Client: The target is a phasin domain-containing protein from Rhodospirillales.

Target sequence: MTTVTKAKPAPAPTQAFENAAAQAKEQVEGFVKAGQEQAAKTFEQTASATKEQVEKLSSQLLKISAELQALNKANVEALIQSGSIATQGAEELTREVTAYAQASFDKSVTTGKALLTAKSLKEVVDLQSEYVKASFDAFVAESSRLQGIGTRVATAALTPLKDRVSVTVSTLSKPIAA

Starting binder: SEEEALEKLKKKMAPVFDKAFSDATEAFKKIGEIPKKAGGGDLPADKEIASIATKTFFSFQSYMLEMMKLTAQN

Predicted structure:
Amino acid sequence: MTTVTKAKPAPAPTQAFENAAAQAKEQVEGFVKAGQEQAAKTFEQTASATKEQVEKLSSQLLKISAELQALNKANVEALIQSGSIATQGAEELTREVTAYAQASFDKSVTTGKALLTAKSLKEVVDLQSEYVKASFDAFVAESSRLQGIGTRVATAALTPLKDRVSVTVSTLSKPIAA
Amino acid sequence: SEEEALEKLKKKMAPVFDKAFSDATEAFKKIGEIPKKAGGGDLPADKEIASIATKTFFSFQSYMLEMMKLTAQN
């Protein structure tokens, strides 16, 4: 494992996502700040603006700010949900690996005892050959099971985020009524 | 004789098996001693348990391979 830690690796998928989410939050905050500054400048330049026009502009700015805050809250909640799903998936994988190790240990002990009580060299060779075949078959089945768990957890953890991307794009693509 | 070769092989294999059994038993005892938090995953504990279980699995397979090498030398 020494060579991987010395190269500057690309961030892990979770880390890359967290970095992208932090950057998106910063960009949204910058956008809101710039919009507030432009509105203030427009208000100053039209100091003789009618009361009705000023109230309409202020109402539009409050509506936009509330929509952005709701969008940000929902995205943060989706990130928390995605993290919870991933954590539960890691626990499931740990239980599966531990159970596999225990079962493999039990099989190995049974085989080892049979080896020490074998009555011929042929029996020893047969027991060892069957152990290798059974161990290989069990390893292949376990690898397939772990891949299935990993795929299911990855899909479930990504779903809240994919839903938020779709809603965010749809929300930001709508025209703001004048 | 074949009976003598078999007994010599078993005498060589027994200490390898005894060591493997002792190491694995100690490893699973350590797994049982790791505290588990109620109500949810504890990622550091889960990683430690999985690491011990995986290392124990490969270590025990190495001992079984050593017994196979002893058989081949006969």

Consultant: All structures and binding outcomes here are computed predictions, not measurements.

Client: What does M13L/Q61L do to the binder?

Consultant: The modelled interaction gets weaker. In the starting design, M13 on the binder's first helix rests against target L115 and L116, while Q61 on its second helix hydrogen-bonds to target Y131. A leucine side chain cannot make that bond, but the variant has no reliable placement, so the cause is uncertain.

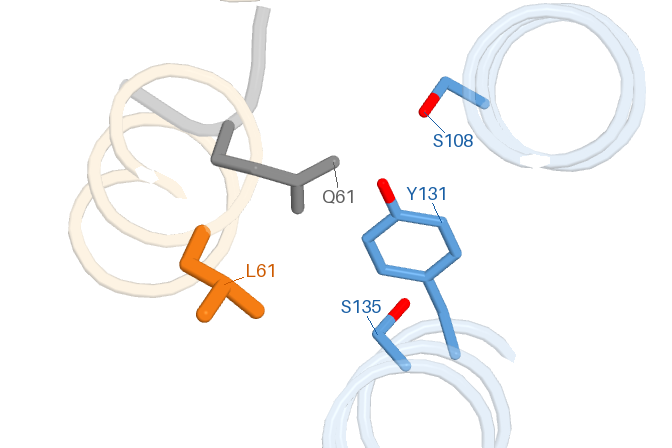
Binder Q61L, with the old side chain gray, the new one orange, and target S108, Y131 and S135 blue. The close-ups each come from a single predicted structure, whose polar contacts are dashed; the description keeps to bonds found in a majority of the models.

Client: How about L9S/M68Q?

Consultant: This is expected to be a much weaker binder than the start. Binder L9 only grazes target L121 and V124, whereas M68 lies against target Q128 and V132. Both replacements are polar and may sacrifice hydrophobic contact, though their positions cannot be modelled with confidence.

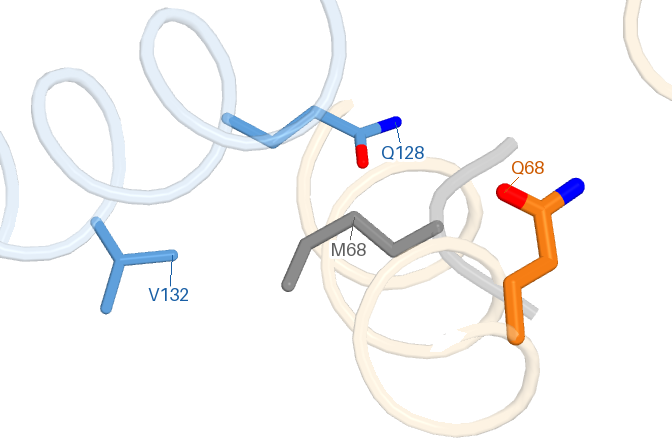
Binder M68Q beside target Q128 and V132.

Client: And F28S/M64V?

Consultant: The pair is predicted to be strongly deleterious. Binder F28 covers target A101, Q102 and F105, and M64 reaches target T111 and Y131. No dependable complex emerges, but the shorter side chains plausibly leave those surfaces uncovered.

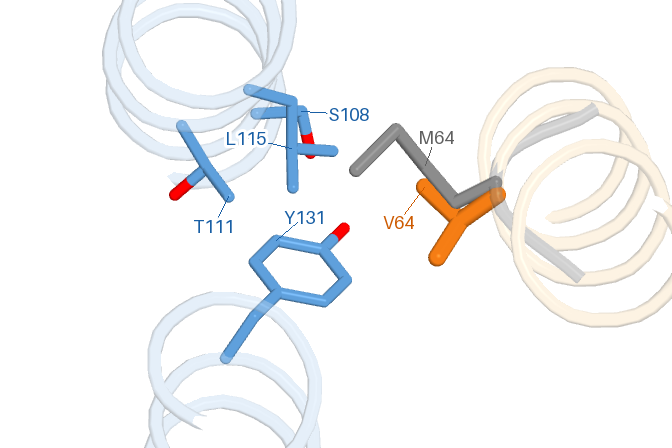
Binder M64V among target S108, T111, L115 and Y131.

Client: What happens with G41Q/M64T?

Consultant: The modelled interaction gets far weaker, with no clear binding arrangement. Binder G41 sits in a loop, its backbone hydrogen-bonded to target E91. Glutamine permits fewer backbone shapes and might disturb that loop, while threonine has less reach than M64 and suits helices less well.

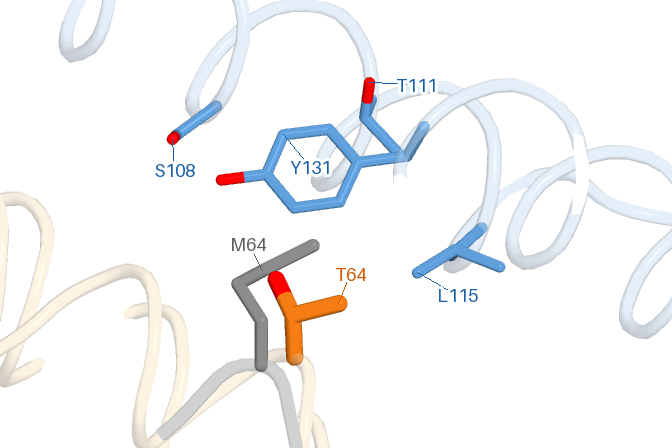
Binder M64T with target S108, T111, L115 and Y131.

Client: How does Q61W/M64L fare?

Consultant: It is expected to be a far weaker binder. Both original residues meet target Y131. Tryptophan adds bulk and leucine adds branching, which could spoil the fit around that ring, although the variant's structure is too uncertain to show it.

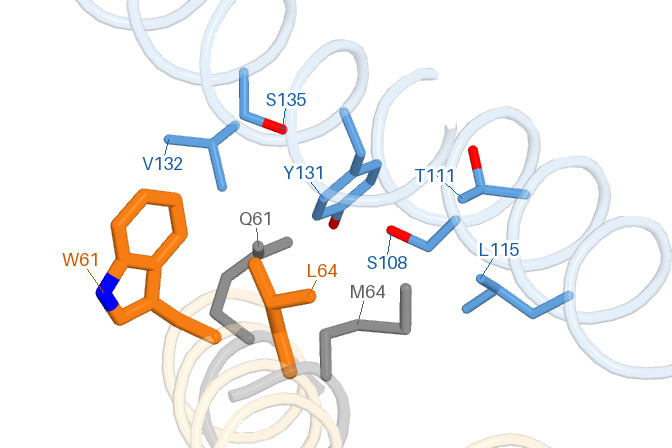
Binder Q61W/M64L near target T111, Y131, V132 and S135.

Client: What about L6F/F57R?

Consultant: These mutations are predicted to be highly deleterious. Binder L6 nestles against target K119, S120 and L121, and F57 against target Y100 and S104. The new contacts are unresolved, but a ring might crowd the first site, and arginine's charge could be costly to bury at the second.

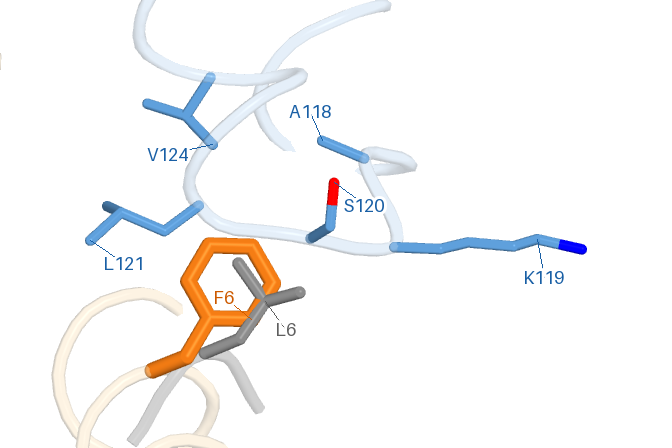
Binder L6F next to target K119, S120 and L121.

Client: And the round with A50N/M68L?

Consultant: The modelled interaction weakens sharply, leaving no trustworthy placement. Binder A50 lightly brushes target T94 and V97, where asparagine may fit poorly. Leucine keeps position 68 hydrophobic but may lack methionine's reach toward target Q128 and V132. Either mutation could be responsible.

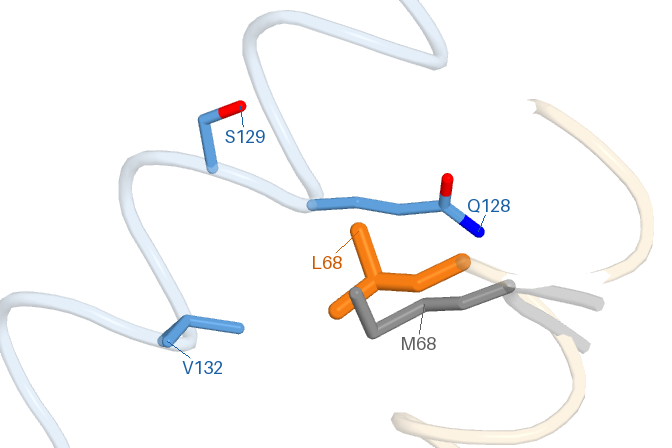
Binder M68L alongside target Q128, S129 and V132.

Client: What comes of F17G/A24Y?

Consultant: A much weaker binder is expected, and the start remains the running best. Binder F17 spans target V109, G112 and L116, while A24 sits against target F105. Glycine removes the ring and tends to loosen helices, and tyrosine may overfill alanine's space. Without a reliable complex, both explanations are inferences.

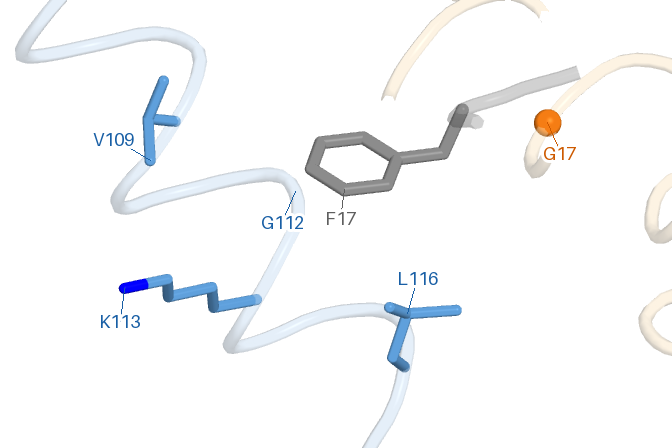
Binder F17G opposite target V109, G112, K113 and L116.

Client: How about A20M/F57V?

Consultant: The modelled interaction gets much stronger, and this becomes the running best. Binder A20 has no consistent partner, but M20 reaches target S108. V57 keeps phenylalanine's contacts with target Y100 and S104 and adds A101.

Elsewhere, binder A53, F60 and M64 gain contact with target V97, S104 and L115, respectively, suggesting that the smaller valine lets the second helix settle closer. The gain comes despite binder M13 losing target L116 and binder Q61 losing its hydrogen bond. Neither mutation can be credited alone.

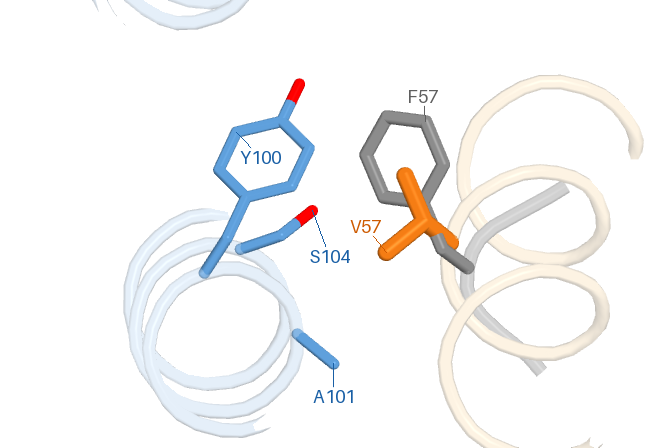
Binder F57V with target Y100, A101 and S104.

Client: On that background, what does L6S/F60Q do?

Consultant: It is predicted to be deleterious. Binder S6 trades leucine's packing for a hydrogen bond to the backbone of target A118. Binder F60 lies across target S104, F105 and S108, whereas Q60 still touches F105 and hydrogen-bonds to its backbone and to S104. Binder K10 and M64 also lose some packing. The new bonds apparently fail to repay the lost nonpolar contact.

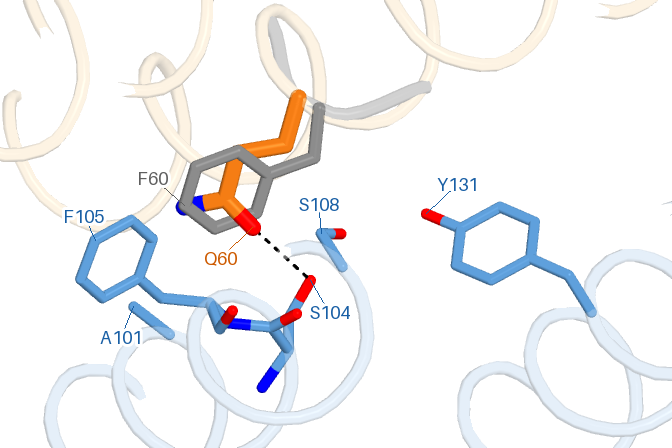
Binder F60Q near target S104, F105 and S108.

Client: And L6Y/K36F?

Consultant: This is expected to be a far weaker binder than the running best, and it cannot be placed confidently. Tyrosine may be too bulky for leucine's spot beside target K119, S120 and L121. Binder K36, in a loop, has no regular target contact, but replacing it could affect the binder's own fold.

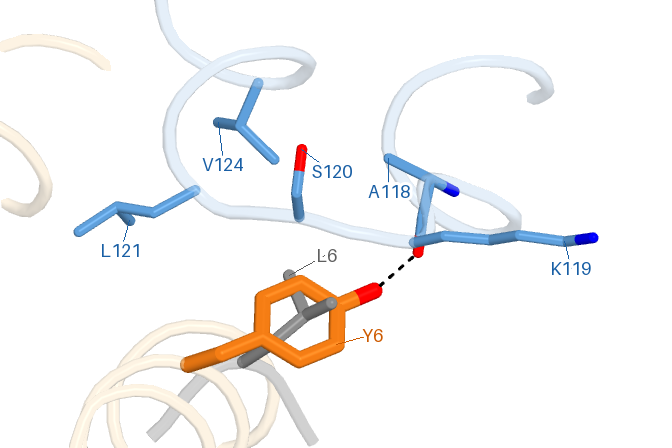
Binder L6Y beside target K119, S120 and L121.

Client: What happens with F21V/F60I?

Consultant: The pair is predicted to be beneficial and joins A20M/F57V in the running best. Both smaller side chains still touch target F105, though position 21 gives up target V109 and position 60 gives up target S104 and S108. Binder M13 and A14 gain target L116 and binder F17 gains target K113, while binder M64 loses target L115. Trimming the rings around F105 may let the first helix seat better.

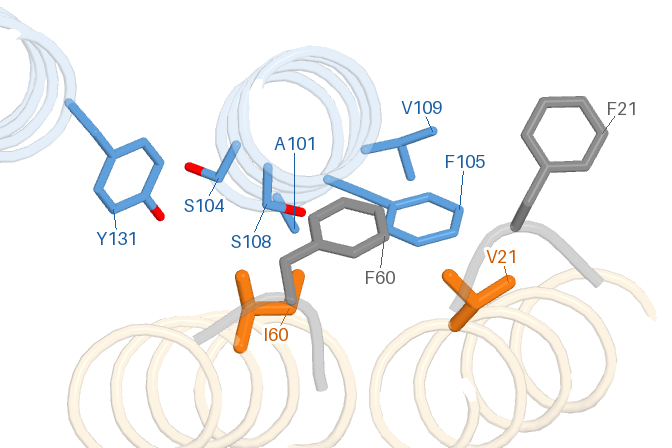
Binder F21V/F60I around target S104, F105, S108 and V109.

Client: How does P35K/M64Q compare?

Consultant: It is predicted to be neutral and is not kept. In the binder's loop, K35 just skims target T98, where proline has no lasting contact. Binder Q64 retains target Y131 and replaces methionine's packing against target S108 and T111 with hydrogen bonds to the S108 side chain and backbone, perhaps an even exchange.

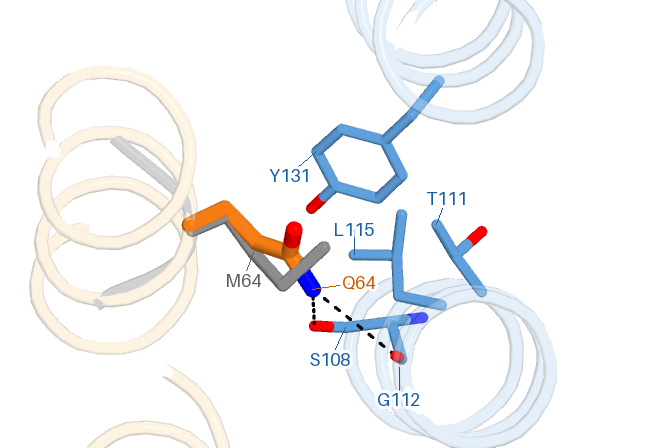
Binder M64Q among target S108, T111 and Y131.

Client: What about A45V/D46N?

Consultant: The modelled interaction is essentially unchanged, so the running best stands. Binder position 45 makes no persistent target contact either way. N46, like aspartate, rests against target E91 and T94 and keeps a backbone hydrogen bond to T94, so the negative charge seems dispensable.

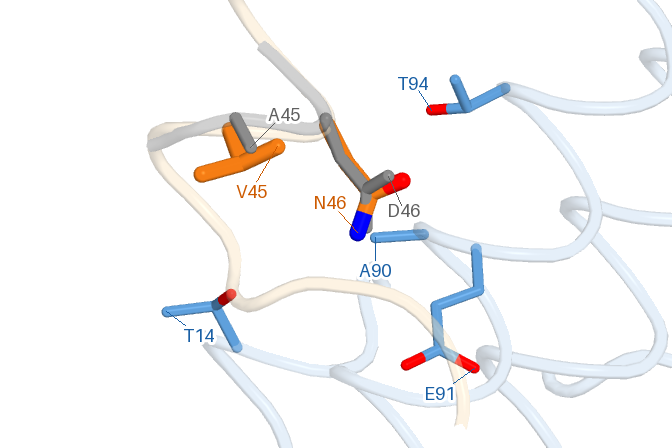
Binder A45V/D46N near target A90, E91 and T94.

Client: And A5W/T54V?

Consultant: This round is predicted to be neutral, and neither mutation carries forward. Binder W5 leans on target L121, which alanine hardly reaches, while position 54 stays at the fringe of target V97. Binder E2, L9 and A50 gain contacts as L6, A14 and M67 lose some, so the changes may cancel.

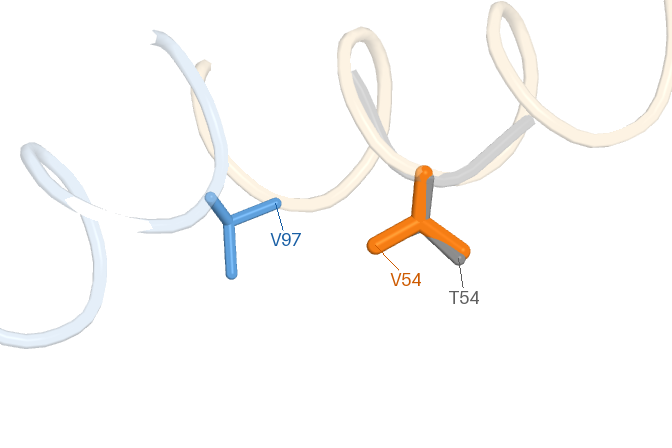
Binder T54V next to target V97.

Client: What does M20L/M64Y do?

Consultant: It is expected to bind about as well as the running best, which stays. Binder position 20 shifts from target S108 to F105. Y64 keeps methionine's partners and adds hydrogen bonds to the backbone of target S108 and G112. Possibly offsetting this, binder M13 loses target L115, and binder M67 loses its backbone bond to target Q128.

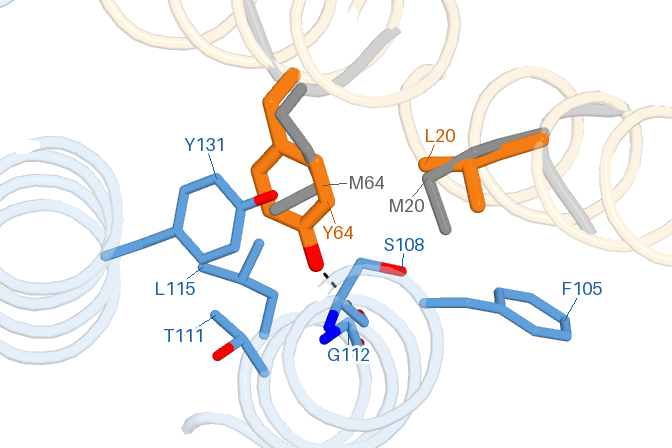
Binder M20L/M64Y with target F105, S108, G112 and Y131.

Client: How about E2L/F28N?

Consultant: The modelled interaction gets weaker. Binder L2 retains little of glutamate's contact with target L121, and N28 merely grazes target Q102, where phenylalanine covers A101, Q102 and F105. Binder D46 also ends up near the like-charged target E91. Losing the ring is a plausible cause, though it is not isolated.

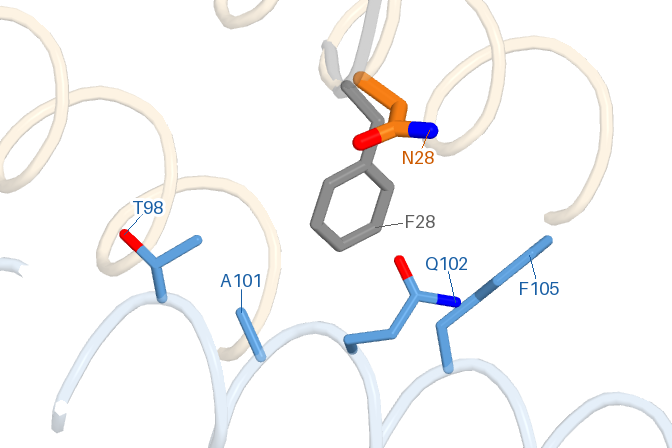
Binder F28N facing target A101, Q102 and F105.

Client: Which design ranks highest overall?

Consultant: The one carrying A20M/F21V/F57V/F60I, which is expected to be a much stronger binder than the start.

Its sequence: SEEEALEKLKKKMAPVFDKMVSDATEAFKKIGEIPKKAGGGDLPADKEIASIATKTVFSIQSYMLEMMKLTAQN

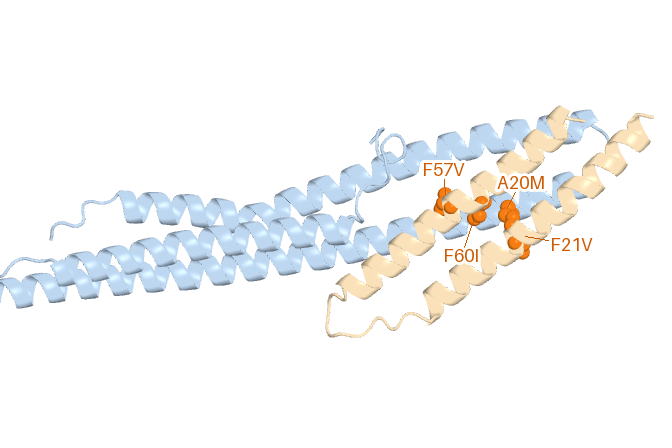
The whole final complex, with the target pale blue, the binder pale orange and side chains that differ from the start as orange spheres.

Client: So what does this target want from a binder?

Consultant: The predictions favor two helices presenting a mostly hydrophobic face with carefully sized side chains. That means compact, branched residues at binder positions 21, 57 and 60 against target Y100, A101 and F105, with methionine or leucine at 20. They favor keeping the binder's rings at F17 and F28, a small A24, L6 against the target's loop, and M68 beside target Q128 and V132, although all this evidence comes from paired mutations.

Binder position 64 accommodates methionine, glutamine or tyrosine, each able to span target S108 and Y131. Valine, threonine and leucine appear there only in pairs predicted to be much weaker, on the starting background. Position 46 accepts aspartate or asparagine.

The predictions argue against aromatics at binder position 6, arginine at 57, and replacing the hydrophobic residues at 6, 17, 28, 60 or 68 with glycine or polar side chains, even where new hydrogen bonds form.